# A helical minibinder against a DUF3052 family protein

The binder covered a patch formed by a helix, a neighbouring strand and the adjoining loops of a DUF3052 family protein from Candidatus Marinimicrobia. Hydrophobic side chains lay among charged ones on this surface, and the 88-residue minibinder met it with helices 2 and 4. All structures and binding changes described here came from computer prediction, and none was measured in the lab.

Target sequence: MSEFTDKLGIKPGQTVAVIDSDNELFRKLSLEAPQDVMLQKRILGSKVDMILVRLWEPTNYRHLFQRLQNAIKNDGSIWAVIPKKPIALAKGIGVFRDELVEEVLKTDLVDNKILTITEEEYGIRFVIRRDQRK

Starting design: MTESREERLRRFREEFGSEFGDDISVYAENLIRQLRLAGASPEEAGRILEEIIERMREAYRRGASPDEAEELFQRLFREALERIRARQ

Predicted structure:
């Protein structure tokens, strides 16, 4: 099991959705994921253990994460993968942690972890607040 | 004989077009690795991949949506892993 997938909390037998239009994150996970991990690129009818969503363009964060929270299991997680601030500024990408987190906190989710993903991007982990789990 | 990643990508792009072919190539990488971890030989994993691709091709020709295609792939993937494990 790679250090990368371990730090993300990916465990054997899980289903992980990877929403990333350029497939780089999907391919990395394909090479490193532990036994019996199923990767998918789309949100389907069944709830998943984990979603990774790459956000390199502004969007309606609250609306998106309301949809994503309904697609994970109660003990599941969502990683928002965003550019590091110097990269966002240099490339004119309008995605920033404070705005993202502020909007996501208006859903049932709460942030509880940060992890470097690559030299250019990092992840913020969101989970369903304990009092909102069904 | 096992097919390289690049050969598989080229073949899928030729068969399914560049956009969908790239998606199938990415799915195949995860499938092959997981089948090998479960104990399949390279040759067996390749045969299973080709069976799944044929099912995907049939669904594609019938007009399956991207969601339907992904659901089919995930179901066939799970079935293949279960088949390998039942044999071990």
């Amino acid at each position: 099991m790679s250090e990368f997938t371990d730090k993300l909390g990916i465990k054997p037998g899980q289903t992980v959705a990877v929403i990333d239009s350029d497939n780089e994150l999907f391919r990395k996970l394909s090479l490193e994921a532990p036994q019996d991990v199923m990767l998918q690129k789309r949100i389907l009818g069944s709830k998943v253990d984990m979603i990774l969503v790459r956000l390199w363009e502004p969007t309606n964060y609250r609306h998106l994460f309301q949809r994503l929270q309904n697609a994970i299991k109660n003990d599941g997680s969502i990683w928002a993968v965003i550019p590091k601030k110097p990269i966002a500024l240099a490339k004119g990408i309008g995605v920033f942690r404070d705005e993202l987190v502020e909007e996501v906190l208006k859903t049932d989710l709460v942030d509880n972890k940060i992890l470097t993903i690559t030299e250019e991007e990092y992840g913020i982990r969101f989970v369903i607040r304990r009092d909102q789990r069904k | 004989m096992t097919e390289s990643r690049e050969e598989r990508l080229r073949r899928f792009r030729e068969e399914f077009g560049s956009e969908f072919g790239d998606d199938i190539s990415v799915y195949a990488e995860n499938l092959i690795r997981q089948l090998r971890l479960a104990g399949a030989s390279p040759e067996e994993a390749g045969r299973i991949l080709e069976e799944i691709i044929e099912r995907m091709r049939e669904a594609y020709r019938r007009g399956a949506s991207p969601d339907e295609a992904e659901e089919l792939f995930q179901r066939l993937f799970r079935e293949a892993l279960e088949r390998i494990r039942a044999r071990q």

Each trial was made from the best design so far and compared with it.

## The target's helix, strand and connecting loop

Trial 1 combined Y27V and Q74M, and the modelled interface deteriorated sharply. Binder Tyr27, in helix 2, had rested against target Phe26 and Lys41. Binder Gln74, in helix 4, had touched target Met38 and Gln40 and hydrogen-bonded to the backbone of Leu39. The pair removed an aromatic ring and a polar amide together, and the variant could not be placed reliably on the target.

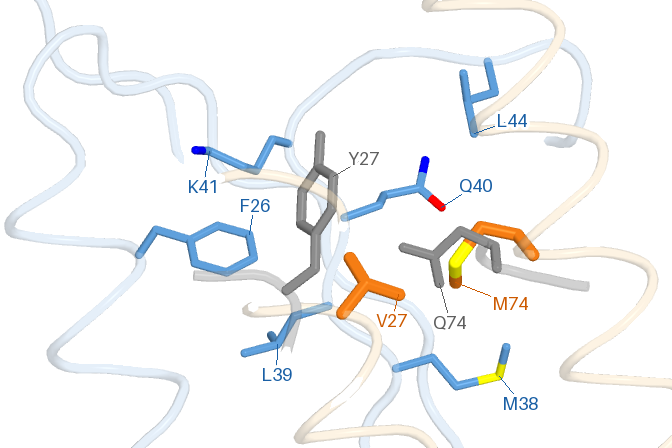
Q74M and Y27V near target Phe26, Met38, Leu39 and Lys41, with old side chains in gray, new ones in orange and target residues in blue. Throughout, dashed lines are the polar contacts of just the one model drawn; a bond that most other predictions lack is treated as absent in the text.

With D22E in trial 2, predicted binding stayed about the same. Binder Asp22, in helix 2, had no lasting contact, whereas the longer glutamate made a hydrogen bond to target Asn23 and a salt bridge to Arg27. Binder Asp23 and Glu70 also gained salt bridges to target Arg42. Exposed polar pairs compete with water, which may explain why they added so little. The mutation was not kept.

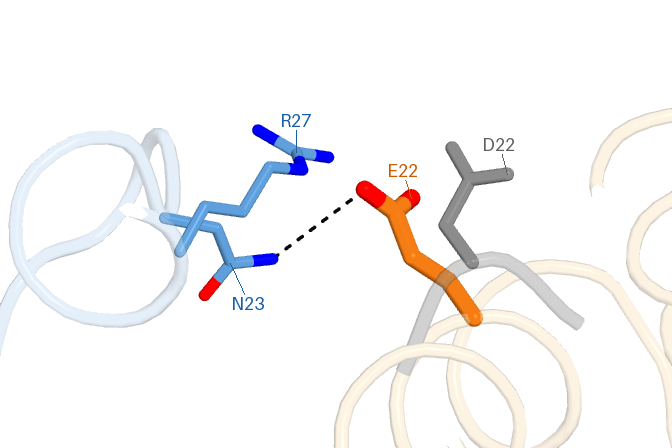
D22E beside target Asn23 and Arg27.

Trial 3 introduced R5K, Q34R and E71Q, giving a much poorer predicted binder with no dependable placement. Binder Arg5, in helix 1, had made no regular contact with the target, and Glu71, in helix 4, had leaned on target Leu44. Binder Gln34, in helix 2, had hydrogen-bonded to the backbone of target Pro34 and Asp36. A long, charged arginine may have fitted that loop badly, although the mutations were not separated.

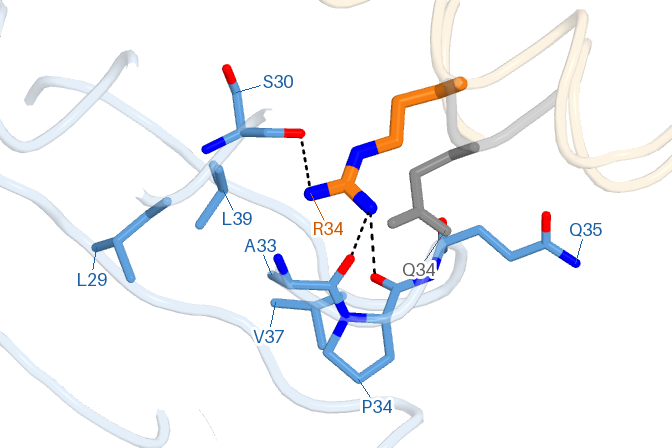
Q34R near target Ala33, Pro34, Gln35 and Val37.

The D23W and S25W variant of trial 4 was predicted to bind worse. In helix 2, binder Asp23 had formed a salt bridge with target Lys41, while Ser25 only grazed target Arg27. The tryptophans removed a charge partner and added considerable bulk. Either effect could have mattered, and the variant's position on the target was uncertain.

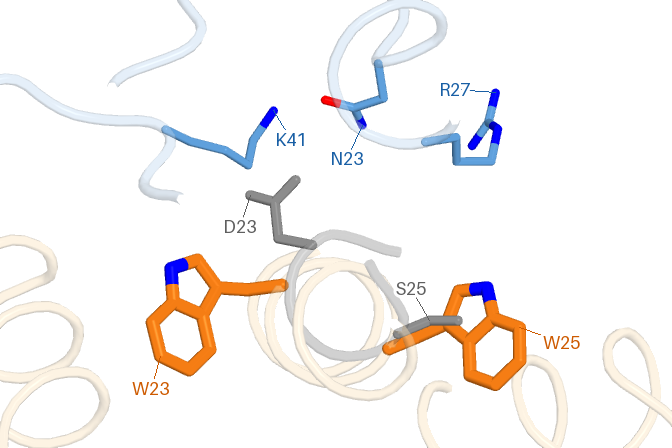
D23W and S25W with target Asn23, Arg27 and Lys41.

In trial 5, N30I and Q34W made the modelled interface far worse, leaving no trustworthy arrangement of the two chains. Binder Asn30, in helix 2, had hydrogen-bonded to the backbone of target Leu39, and binder Gln34 to the loop preceding it. Side-chain amides suit exposed backbone because they both donate and accept hydrogen bonds. Isoleucine does neither and tryptophan only donates, so the pair probably left backbone groups unsatisfied.

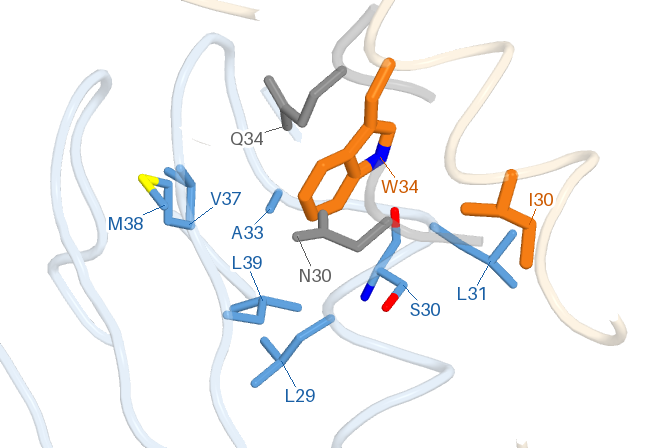
Q34W and N30I, overlaid on the earlier design's pose, near target Ser30, Ala33, Val37 and Leu39.

Trial 6 tested L81I, and the modelled interface was essentially unchanged. Both leucine and isoleucine at this helix 4 position only brushed target Asp36, consistent with a marginal site that tolerated a change in branching. The salt bridges from binder Asp23 and Glu70 to target Arg42 appeared again, still without evident benefit. The binder retained Leu81.

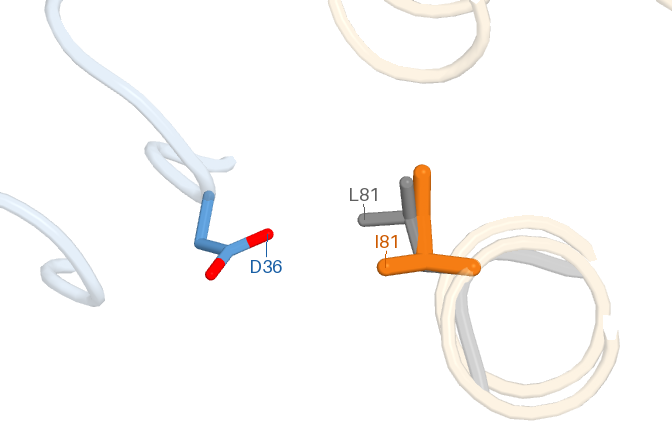
L81I next to target Asp36.

R33N and Q34A, in trial 7, produced a far poorer predicted binder that did not settle into a credible complex. Binder Arg33, in helix 2, had hydrogen-bonded to the backbone of target Leu31 and Ala33. Asparagine has much less reach, and alanine could not replace the hydrogen bonds of binder Gln34. Together they probably loosened the hold on the end of the target helix and its following loop.

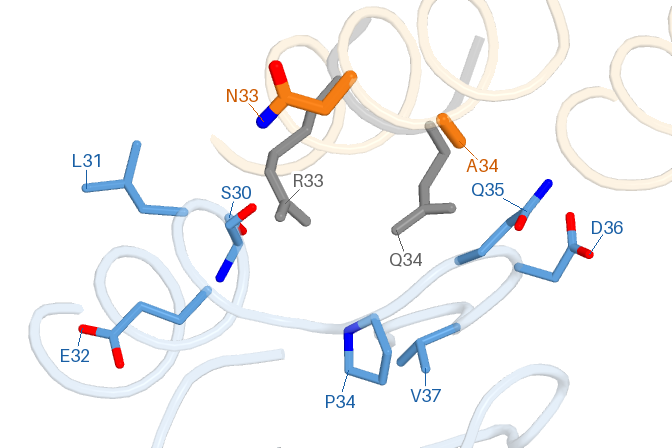
R33N and Q34A, superimposed on the earlier design's pose, with target Leu31, Glu32, Pro34 and Asp36.

Trial 8 made Y27V alone, and the design was predicted to bind much worse. No convincing complex emerged once the binder's ring against target Phe26 and Lys41 was gone. In this design, valine was apparently too small to replace it. This mutation was thus enough to account for the result of trial 1, leaving the effect of Q74M unresolved.

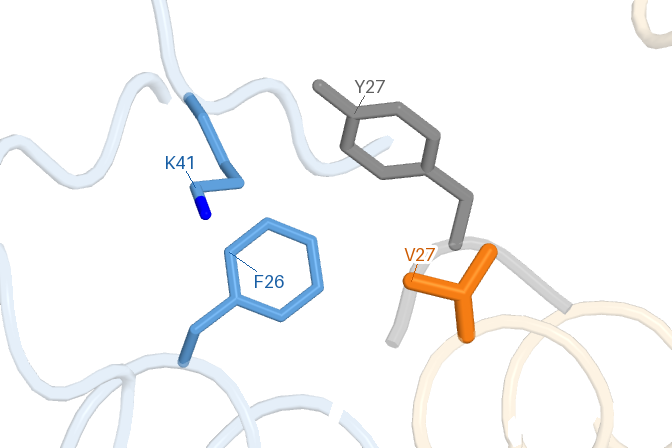
Y27V, mapped onto the earlier design's pose, beside target Phe26 and Lys41.

Trial 9 paired R78D with R85K in helix 4, and the modelled interface deteriorated greatly, with no well-defined binding position. Binder Arg78 had lain against target Met38, and Arg85 had formed a salt bridge with target Asp36. Lysine preserved the charge at 85, whereas aspartate shortened residue 78 and reversed its charge near that acidic target residue. R78D was the more drastic change, but its share was not isolated.

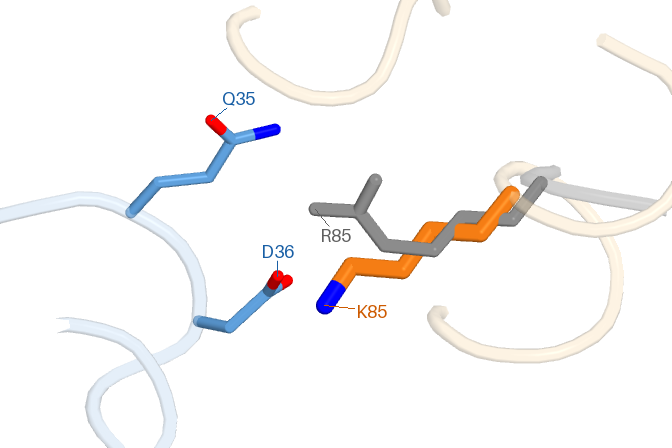
R85K, laid over the earlier design's pose, near target Gln35 and Asp36.

The combination of L37E and L81I in trial 10 was predicted to bind far worse and could not be positioned with confidence. Binder Leu37, in helix 2, had only skimmed target Ala33 and Gln35. Since L81I alone had been neutral, L37E was the likely cause. Such light contacts did not explain the loss, though a new charge could have disturbed the binder's own packing.

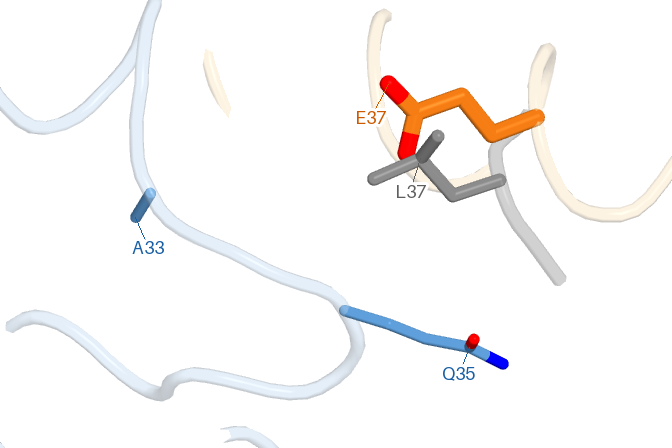
L37E beside target Ala33 and Gln35.

## Between target Phe26 and Arg42

Trial 11 combined D22E with V26L, and the modelled interface improved. Binder Val26, in helix 2, had touched target Asn23, Phe26 and Arg27. Leucine kept those contacts and also reached Lys41, while binder Glu22 made only light contact with target Asn23 and Arg27. Binder Tyr27 gained a hydrogen bond to target Arg42, and the two Arg42 salt bridges seen in the neutral trials returned. D22E alone had changed little, so the larger hydrophobic side chain probably supplied the gain by filling the space better. Both mutations were carried forward.

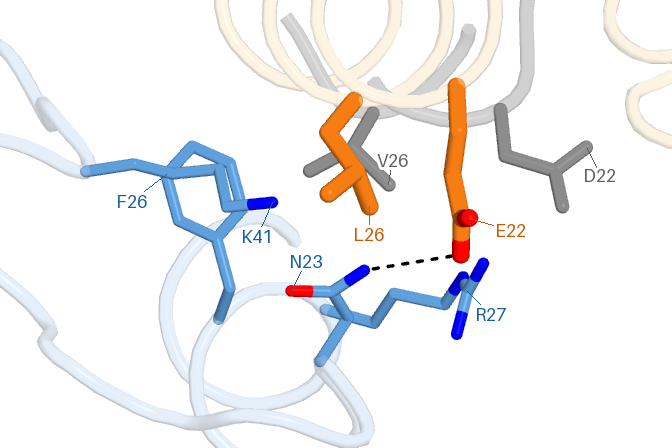
V26L and D22E with target Asn23, Phe26, Arg27 and Lys41.

Y27F, P66G and E70L together gave a much poorer predicted binder in trial 12, and its placement was unreliable. Phenylalanine lacked the hydroxyl that had linked binder Tyr27 to target Arg42. In helix 4, leucine could reproduce neither the salt bridge from binder Glu70 to that arginine nor its hydrogen bond to the backbone of target Lys41. Binder Pro66 had hardly contacted the target, but glycine may have loosened its helix. Any of these changes could have contributed.

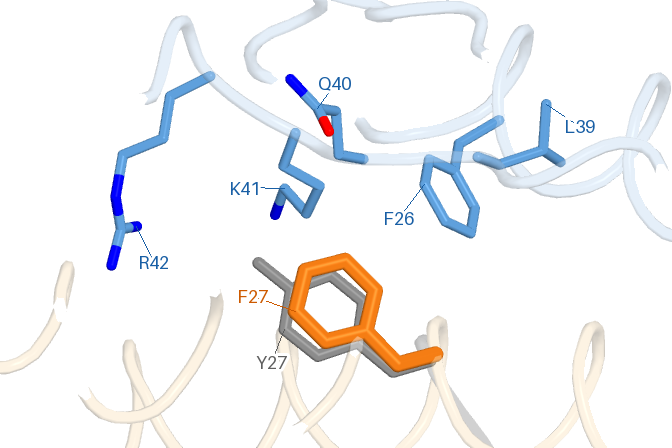
Y27F near target Phe26, Lys41 and Arg42.

## Helix 4 over target Met38

In trial 13, R78L alone caused a large deterioration of the modelled interface, and no clear binding arrangement remained. Binder Arg78 had rested on target Met38. Leucine might seem a natural partner for methionine, so that contact alone did not explain the result. Arginine's length or its charged, hydrogen-bonding tip may have been needed.

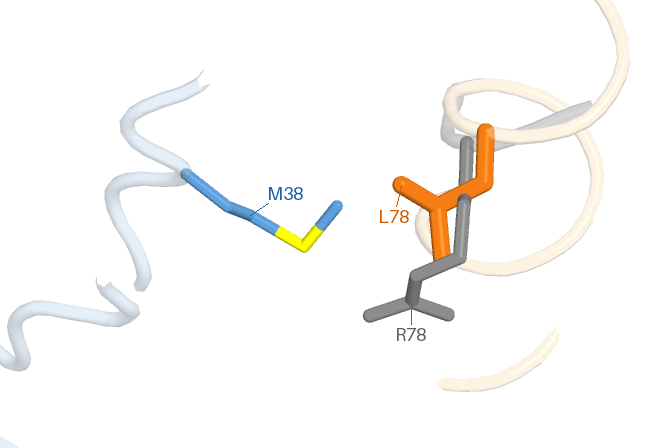
R78L beside target Met38.

Trial 14 tried R78I, which was also predicted to bind far worse, again without a dependable position. Isoleucine offered target Met38 a differently branched hydrocarbon in place of the binder's arginine. Like the aspartate and leucine tried here, it lacked both reach and positive charge, suggesting that hydrophobicity was not sufficient.

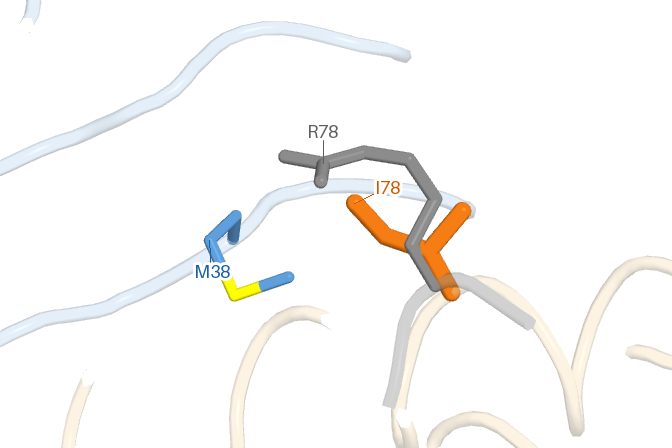
R78I next to target Met38.

Trial 15 brought together E71A, Q74M and F77G and yielded a better predicted binder. Binder Met74 gave up the glutamine's hydrogen bond to the backbone of target Leu39 but lay along Met38, Leu39 and Gln40. Binder Ala71 and Gly77 retained only slight contact with target Leu44 and Met38, respectively. Elsewhere, binder Arg78 gained hydrogen bonds to the backbone of target Gln14 and Asp36, and binder Gln34 reached target Val37, while binder Glu70 lost contact with target Gln40. Smaller neighbours and a flexible methionine may have let helix 4 sit more snugly, but no single mutation could be credited. All three were kept.

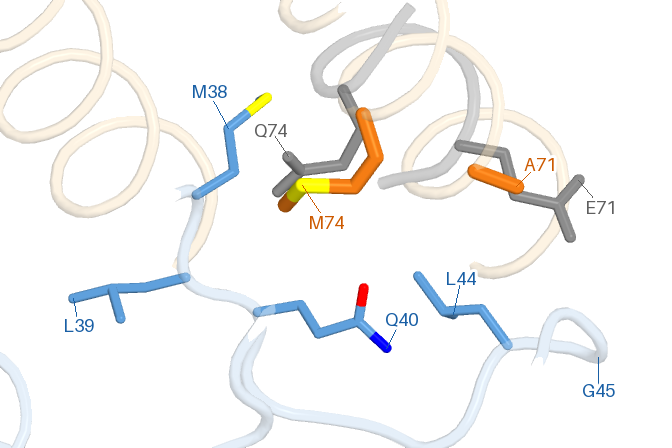
Q74M and E71A against target Met38, Leu39, Gln40 and Leu44.

## Around target Lys41

Trial 16 applied Y27V to the best design so far, and the modelled interface improved. Binder Tyr27 had been touching target Phe26, Gln40 and Lys41 and hydrogen-bonding to the Lys41 backbone. Valine made only glancing contact with these and Leu39. However, binder Phe20 now met target Arg42, binder Asn30 hydrogen-bonded to target Ser30, and binder Glu70 lay against target Lys41, although binder Leu81 lost contact with target Met38.

The same mutation had been strongly unfavorable in trial 8. With Leu26 and the remodelled helix 4 in place, the binder may no longer have needed the ring, and removing it may have let neighbouring residues approach. Val27 was carried forward.

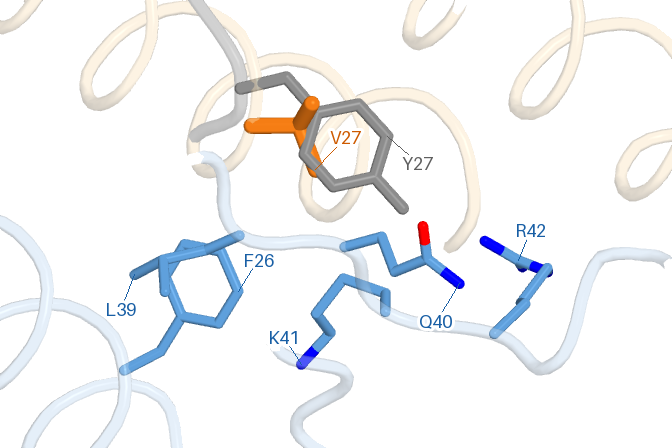
Y27V among target Phe26, Leu39, Gln40, Lys41 and Arg42.

With E22D, R33K and E70K in trial 17, the design was predicted to bind much worse and had no reliable placement. Binder Glu22 had hydrogen-bonded to target Asn23, and binder Arg33 had rested against target Ser30 and Leu31. Both replacements preserved charge. E70K instead put a positive charge beside target Lys41 and Arg42, where glutamate had made a backbone hydrogen bond and a salt bridge. Repulsion was a plausible cause, though it was not tested separately.

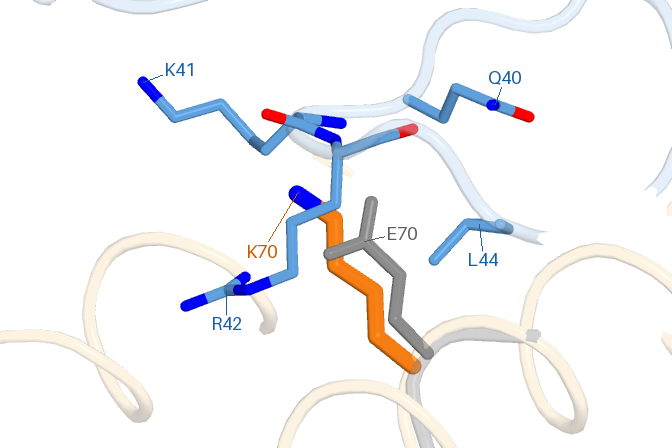
E70K, placed on the earlier design's pose, near target Gln40, Lys41, Arg42 and Leu44.

## The interface as a whole

The best design overall came from trial 16 and carried D22E, V26L, Y27V, E71A, Q74M and F77G. It was predicted to bind far better than the starting design, with a confidently modelled interface.

Final design: MTESREERLRRFREEFGSEFGEDISLVAENLIRQLRLAGASPEEAGRILEEIIERMREAYRRGASPDEAEALFMRLGREALERIRARQ

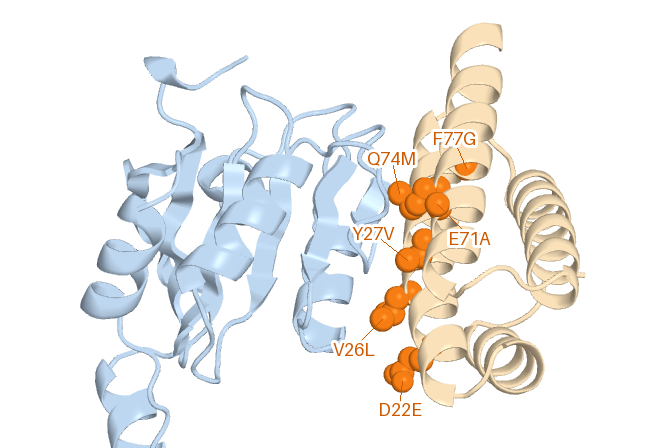
The whole final complex, with the target in pale blue, the binder in pale orange and side chains that differ from the start as orange spheres.

The predictions favored hydrophobic side chains at the centre: binder Leu26 against target Phe26 and Lys41, and binder Met74 along target Met38 to Gln40. Met74 was beneficial only as tested alongside small residues at 71 and 77. Valine at binder position 27 was favored only after these changes were present.

Around that centre, the favored design met exposed target backbone with polar side chains: Asn30 at target Leu39, Gln34 at target Pro34 and Asp36, and Arg78 at target Gly13, Gln14 and Asp36. Binder Arg33 covered target Ser30 and Leu31. Charges were complementary, with binder Asp23, Asp67 and Glu70 facing target Lys41 and Arg42, and binder Arg85 facing target Asp36.

The clearest change to avoid was replacing binder Arg78 with a branched hydrophobic residue. Combined mutations also argued, less directly, against losing the amides at binder positions 30 and 34, removing the acids at 23 and 70, or putting an acid at 37. Extra exposed salt bridges alone brought no predicted gain. The predictions favored a close central fit that preserved the surrounding backbone hydrogen bonds and charge pairs.